# Substitutions in a minibinder against a PIN domain nuclease

The target was a PIN domain nuclease from Spirochaetota.

Target sequence: MNLILDTHIILWWMDDSDLLPKRYHRAISDINNICFVSAASIWEISIKSSIGKLDIPDNYMEVLFDQNFKELPISWQHTDRVRSLPMYHKDPFDRLLIVQAIVENLTLLSVDKIISEYNVDILAV

Starting minibinder: MSPLKEAAIRILRGIIRKYRSMKFARILFRVRRAGTDEEVRRLIREFEAVAENYDDKEAIRRELRRL

Modelled complex:
Amino acid sequence: MNLILDTHIILWWMDDSDLLPKRYHRAISDINNICFVSAASIWEISIKSSIGKLDIPDNYMEVLFDQNFKELPISWQHTDRVRSLPMYHKDPFDRLLIVQAIVENLTLLSVDKIISEYNVDILAV
Amino acid sequence: MSPLKEAAIRILRGIIRKYRSMKFARILFRVRRAGTDEEVRRLIREFEAVAENYDDKEAIRRELRRL
Repeated sequence: MNLILDTHIILWWMDDSDLLPKRYHRAISDINNICFVSAASIWEISIKSSIGKLDIPDNYMEVLFDQNFKELPISWQHTDRVRSLPMYHKDPFDRLLIVQAIVENLTLLSVDKIISEYNVDILAV
Repeated sequence: MSPLKEAAIRILRGIIRKYRSMKFARILFRVRRAGTDEEVRRLIREFEAVAENYDDKEAIRRELRRL
């Protein structure tokens, strides 16, 4: 599978958190899956860290790189397509991740119930 | 950087790319910051101990013997 992780899933993986669903932990651990981390998630993490709302190790991207997580850049196709996305979810970062999952044909890892309102592939927990 | 440290980084990263794991990744992070070969050897032993919990532990041990 080609997976994209939402920002909470990335953070729970990094923390070895019990909040990460066991099926998601298995899917991320499986080397046959390609795991993408969006530039949108890195941007959200950077904002939250800069305003004191998130504590993350300085070199966390090196830890992701060493585990063969793939960067997913943001394109004009992604950012323009957001204007057509129904307004069920209002968080601009999550809206962009949903569009990237649709446009790039990726399976989204997220526990956010609102995201199930969209026609996007979500890995069942 | 010592030859041991360079080989350890290369081999441990190769294992992590096959067995995605935060426990392994934290050990590699510490290897990158190790100041002595003694510290590197200690971290390799810690990596071996974590690997005992994996079904593929024999394949991991084989890679680690290259160090």

All structures and changes in binding were computed, not measured at the bench.

## The loop and its flanking helices

The first step, Tyr19Val, changed a binder loop residue that had no consistent contact with the target. Predicted affinity was about the same, and the starting design remained the current lead. Val19 found no lasting partner either, although the salt bridge to target Asp16 passed from binder Arg26 to binder Lys23.

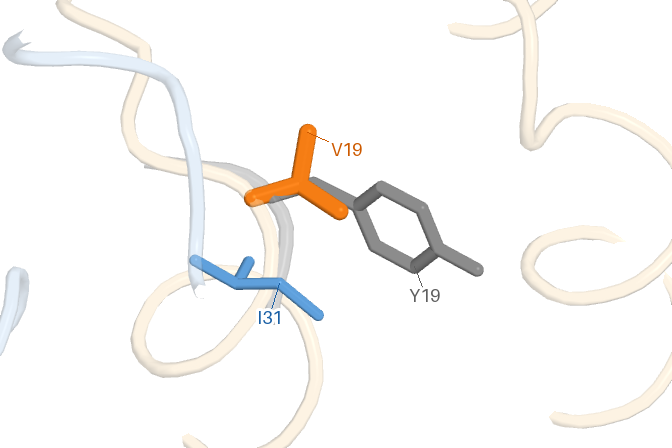
Tyr19Val beside target Ile31, with the old side chain in gray, the new one in orange and the target in blue. Dashes in these pictures mark polar contacts in a single prediction; the discussion ignores those that don't recur across predictions.

Arg26Ile, in the binder's second helix, replaced a side chain that paired with target Asp16 and hydrogen-bonded to the backbone of target Met14. The variant was predicted to bind more weakly and was dropped. Ile26 made no stable contact, presumably because a short hydrocarbon could supply neither the charge nor the hydrogen bond.

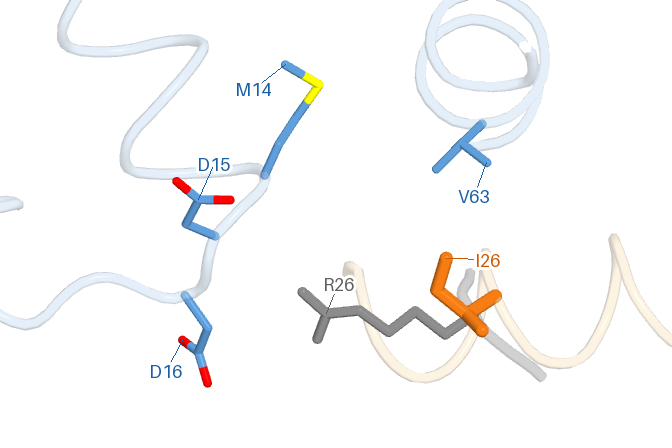
Arg26Ile with target Met14, Asp15, Asp16 and Val63.

Ile16Val/Tyr19Val/Ala25Trp combined the loop substitution with changes to two helical residues that both rested against target Gln67. Predicted affinity hardly moved, so the current lead stood. Val16 touched target Asp66 and Gln67, while Trp25 lay against Val63, Asp66 and Gln67 and hydrogen-bonded to Asp66. Binder Lys23 gained a salt bridge to target Asp16, and binder Arg32 lost one to Glu62, so gains and losses may have cancelled.

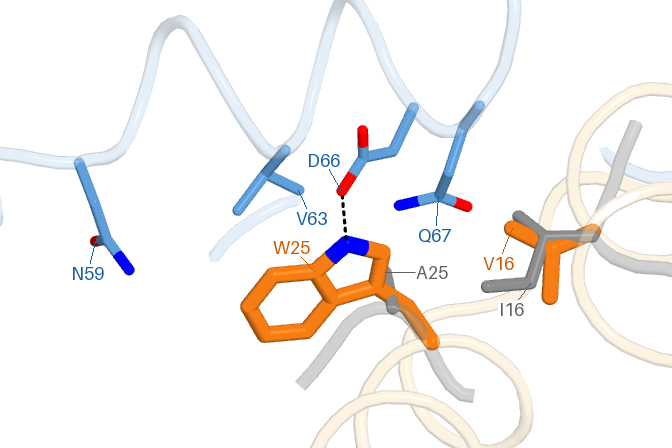
Ala25Trp and Ile16Val with target Asn59, Val63, Asp66 and Gln67.

## The second helix and the loop arginine

Arg26Ile/Arg32Tyr/Arg33His replaced three arginines that formed salt bridges with the target: Arg26 with Asp16, Arg32 with Glu62 and Asp66, and Arg33 with Glu62. Predicted affinity decreased sharply, and the set was discarded. The binder could no longer be placed reliably, plausibly because so much positive charge facing acidic residues had gone.

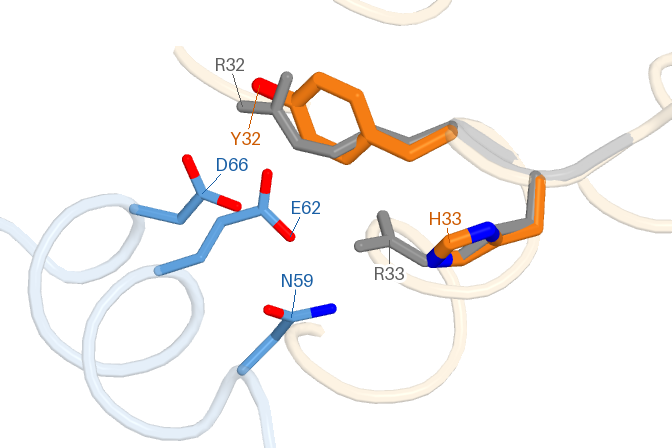
Arg32Tyr and Arg33His, overlaid on the earlier design's pose, with target Asn59, Glu62 and Asp66.

Next came Arg13Lys/Met22Leu/Arg32Tyr. Binder Arg13 had only grazed target Asp66, Met22 had nestled against Trp13, Met14 and Val63, and Arg32 had bridged Glu62 and Asp66. The combination was computed to be strongly unfavorable and was not kept. With the binding geometry uncertain, this step could not apportion the loss among the three.

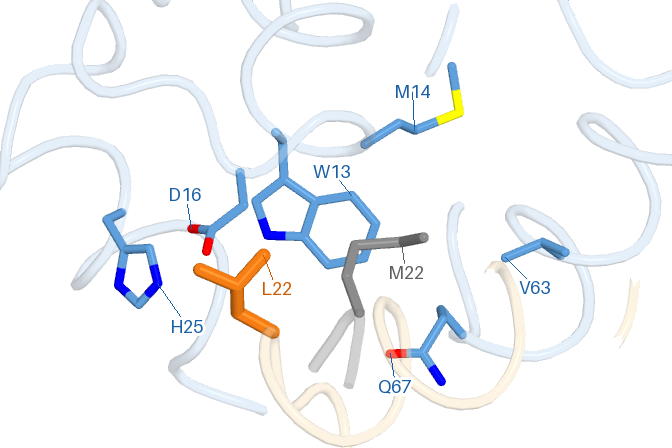
Met22Leu among target Trp13, Met14, Val63 and their neighbors.

Arg20Tyr altered a loop residue that lay against target Trp13, Ile28, Cys35, Gln67 and Phe69 and hydrogen-bonded to the backbones of Ile28 and Gln67. Predicted affinity was far lower, so arginine stayed. No dependable arrangement of the complex emerged. A rigid ring probably could not follow arginine's path along nonpolar side chains to the backbone carbonyls.

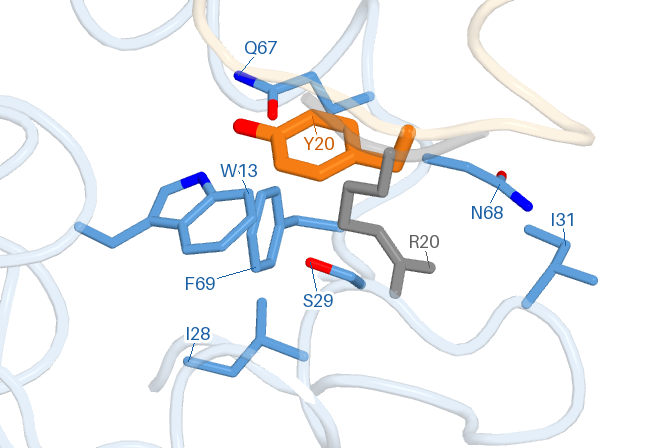
Arg20Tyr, superimposed on the earlier design's pose, with target Trp13, Ile28, Gln67 and Phe69.

Arg32Asn exchanged the partner of target Glu62 and Asp66 for a small amide. This variant was predicted to bind much more weakly and was set aside. Its position on the target was poorly defined, but asparagine likely lacked both the reach and the charge to engage those carboxylates.

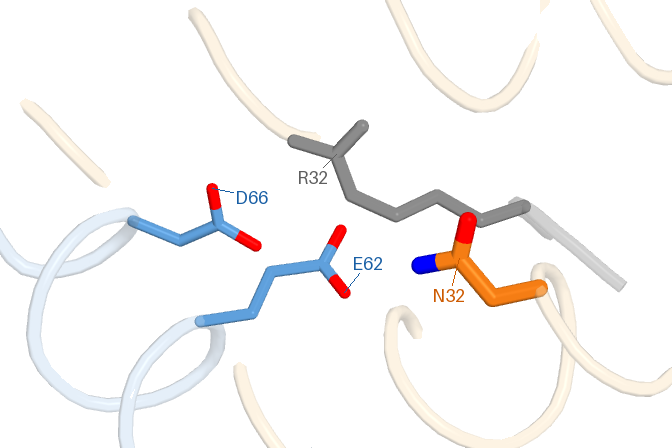
Arg32Asn with target Glu62 and Asp66.

Arg20His/Phe29Glu/Arg33Ala changed the loop arginine that held the target's backbone, a phenylalanine lying on target Asn59 and Val63, and an arginine paired with Glu62. Predicted affinity decreased steeply, and none was carried forward. The modelled complex was too uncertain to read. Removing two positive charges and adding a negative one near an acidic surface may have contributed.

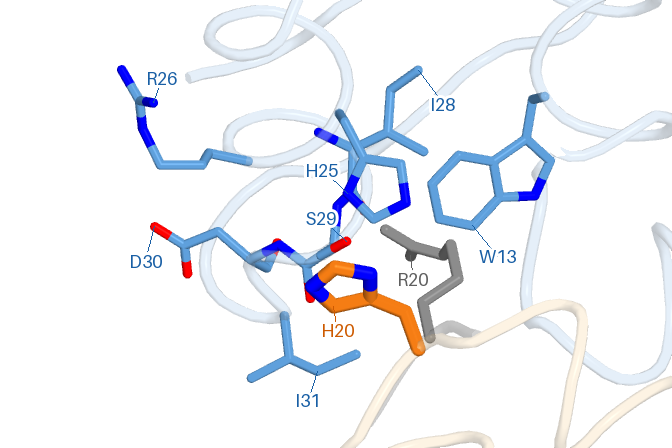
Arg20His, laid onto the earlier design's pose, with target Trp13, His25, Ile28 and Ile31.

In Met22Phe/Lys23Ala/Phe29Arg, the outgoing methionine had sat on target Trp13, Met14 and Val63, the lysine had brushed Asp16, and the phenylalanine had covered Asn59 and Val63. The set was computed to be highly unfavorable and was rejected. It gave no trustworthy binding mode. Disturbed nonpolar packing was one possible cause, though no substitution could be singled out.

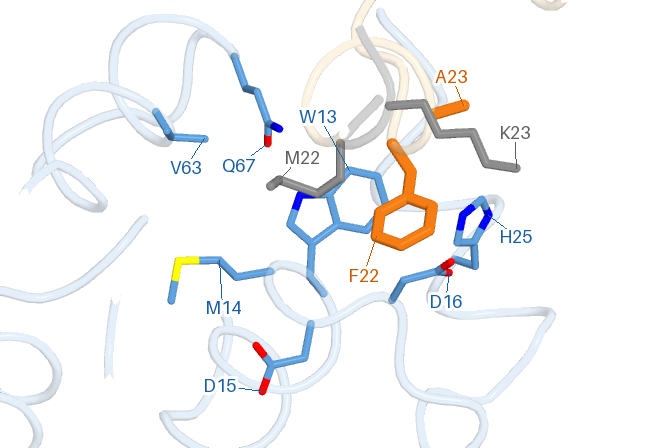
Met22Phe and Lys23Ala with target Trp13, Met14, Asp16 and Val63.

Arg32Tyr was then made alone, again replacing the binder's link to target Glu62 and Asp66. Predicted affinity was lower, and the starting design was still the current lead. The placement was again unreliable, leaving it unclear why tyrosine cost less than asparagine. Both results fitted a preference for positive charge here.

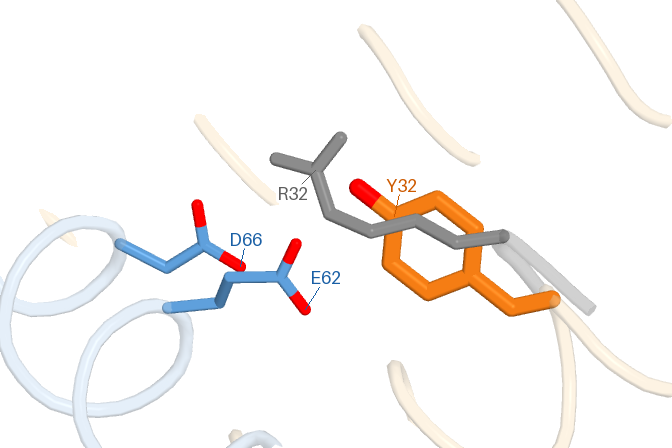
Arg32Tyr next to target Glu62 and Asp66.

Arg20Leu put a purely nonpolar side chain where arginine had touched target Trp13 and Phe69 and bonded to the backbones of Ile28 and Gln67. The variant was predicted to bind far more weakly and went no further. It had no well-defined position on the target. Taken with tyrosine, leucine suggested that hydrophobic bulk could not stand in for arginine's length and hydrogen-bonding tip.

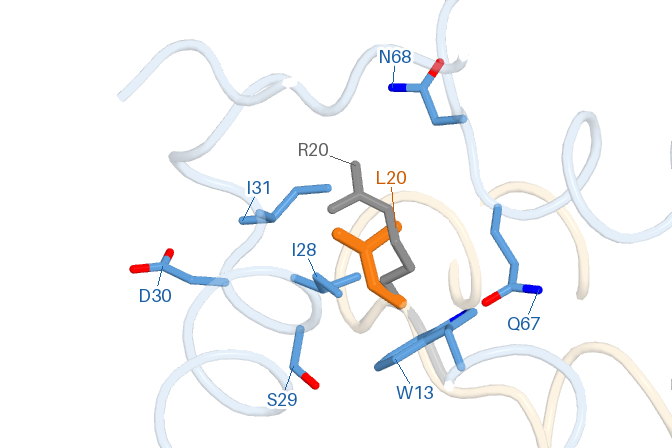
Arg20Leu, overlaid on the earlier design's pose, with target Trp13, Ile28, Ile31 and Gln67.

## Around target Asp66 and Gln67

Ile16Val, by itself, trimmed one carbon from a first-helix residue that leaned on target Gln67. Predicted affinity increased, and this variant became the current lead. Val16 touched both Asp66 and Gln67, binder Lys18 settled against target Ile31, and binder Arg20 gave up its hydrogen bond to the Gln67 backbone. The smaller side chain may have let the helix and loop seat a little differently.

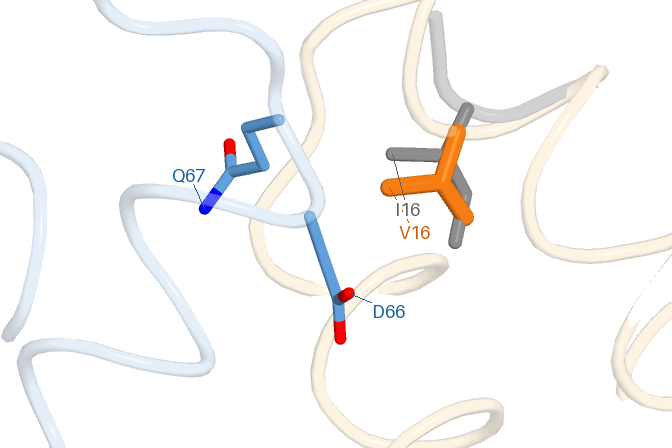
Ile16Val with target Asp66 and Gln67.

On that background, Ala25Trp replaced a methyl group touching target Gln67 with an indole. The design was predicted to bind more tightly and took over as the current lead. Trp25 spread across target Glu62, Val63, Asp66 and Gln67 and hydrogen-bonded to Asp66, while binder Phe29 lost its packing against Asn59. A broad ring with an NH donor probably suited this partly polar helical face. The contacts did not clearly explain why Val16 and Trp25 had brought no gain earlier alongside Tyr19Val.

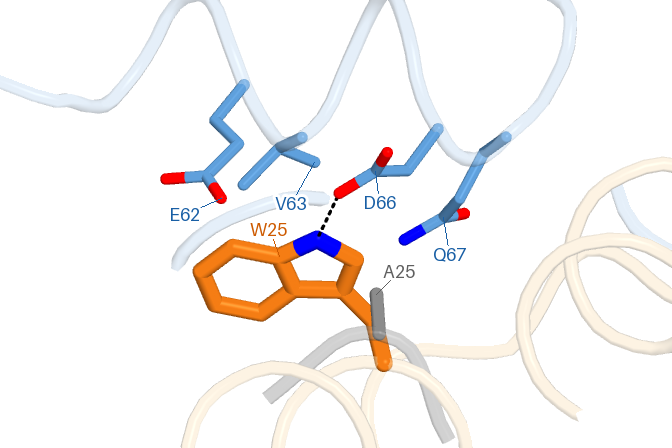
Ala25Trp with target Glu62, Val63, Asp66 and Gln67.

## The patch at target Trp13 and the interface rim

Met22Phe, now alone, changed the residue lodged among target Trp13, Met14, Asp16 and Val63. Predicted affinity was much lower, and methionine was retained. The new contacts could not be assigned with confidence, but a flat, rigid ring may not have fitted where a flexible chain did.

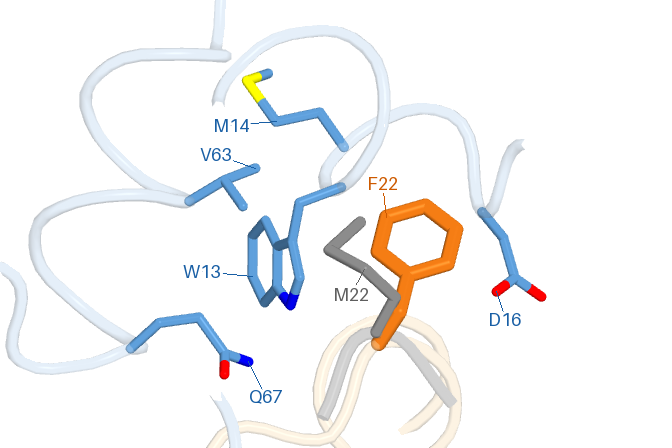
Met22Phe with target Trp13, Met14, Asp16, Val63 and Gln67.

Tyr19Val/Phe29Gln/Asn53Glu followed. In the current lead, Tyr19 rested on target Ile31, Phe29 only skimmed Asn59 and Glu62, and Asn53, in the third helix, had no regular partner. The combination was computed to be favorable, and all three entered the current lead.

Val19 now lay against target Ser29, Gln29 just reached Asp66, and Glu53 still had no persistent contact. Binder Arg20 regained its packing on target Ile28 and bonded to the Asp30 backbone, and binder Tyr54 met target His25. Meanwhile, binder Arg13, Val16 and Arg17 lost interactions with target Asp66. The binder seemed to have shifted toward the target's His25 to Asp30 stretch, but no single substitution could be credited.

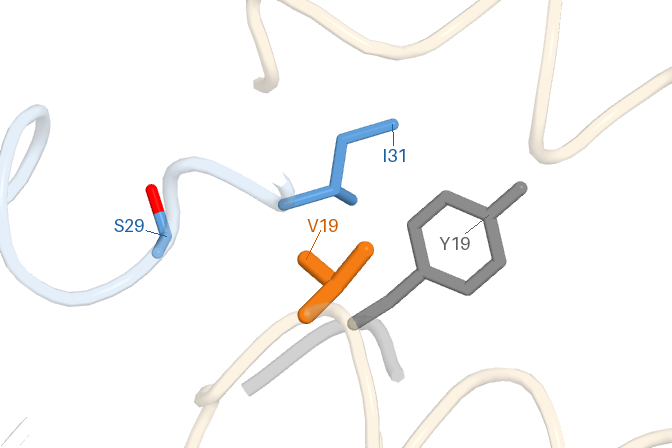
Tyr19Val with target Ser29 and Ile31.

Met22Leu put a branched side chain of similar size in place of the methionine on target Trp13, Met14 and Val63. Predicted affinity decreased greatly, and the substitution was dropped. Leu22 made only glancing contact with those residues, and binder Arg26 lost its salt bridge to target Asp16. Together with phenylalanine, this implied that the patch favored methionine's slender, flexible shape over hydrophobicity alone.

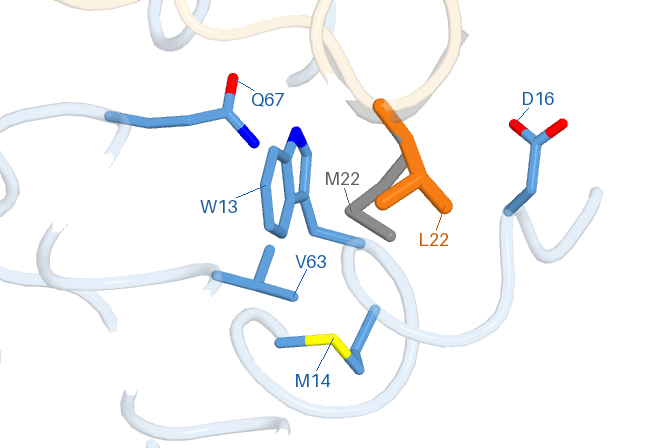
Met22Leu with target Trp13, Met14, Asp16, Val63 and Gln67.

Gln29Met swapped an amide that scarcely reached target Asp66 for a thioether. The variant was predicted to bind much more weakly, so glutamine stayed. Met29 touched Asp66 just as lightly, and the contacts did not explain the loss.

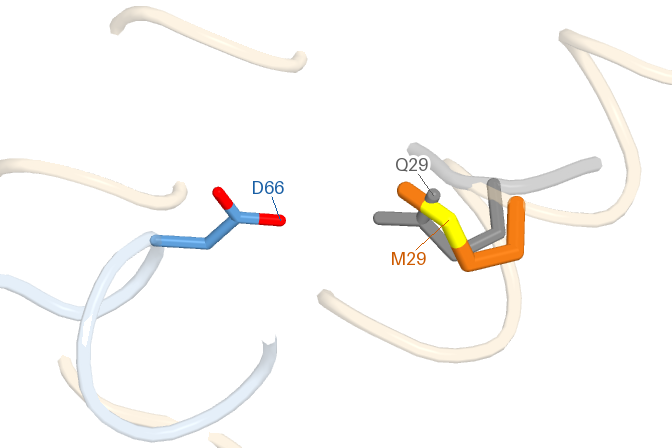
Gln29Met beside target Asp66.

## The interface as a whole

The best design carried Ile16Val/Tyr19Val/Ala25Trp/Phe29Gln/Asn53Glu. Its predicted affinity was far higher than that of the starting design, and its interface was modelled with confidence.

Final minibinder: MSPLKEAAIRILRGIVRKVRSMKFWRILQRVRRAGTDEEVRRLIREFEAVAEEYDDKEAIRRELRRL

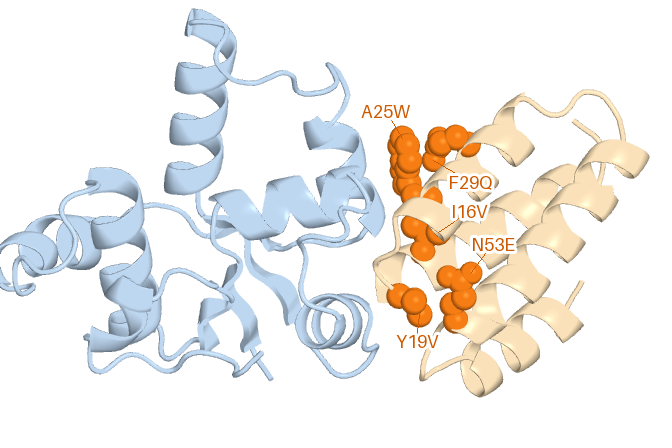
The whole final complex, with the target in pale blue, the binder in pale orange and the side chains that differ from the start as orange spheres.

The predictions favored a binder anchored by Arg20 and Met22. Arginine ran along target Ile28, Cys35, Gln67 and Phe69 and, in the final complex, hydrogen-bonded to the backbones of Ile28, Asp30 and Asn33. Methionine fitted the patch formed by target Trp13, Met14 and Val63. Against the target helix bearing Asp66 and Gln67, the preference was for a compact valine at binder position 16 and a broad, hydrogen-bonding tryptophan at 25.

Around these, the predictions favored arginine at binder position 26, facing target Asp16, and at 32, although Arg32 was tested only in the starting design and its salt bridges did not persist in the final complex. Val19, Gln29 and Glu53 were favorable as a group. The changes to avoid, by the same predictions, were tyrosine or leucine at binder position 20, leucine or phenylalanine at 22, methionine in place of Gln29, and uncharged replacements for the arginines at 26 and 32.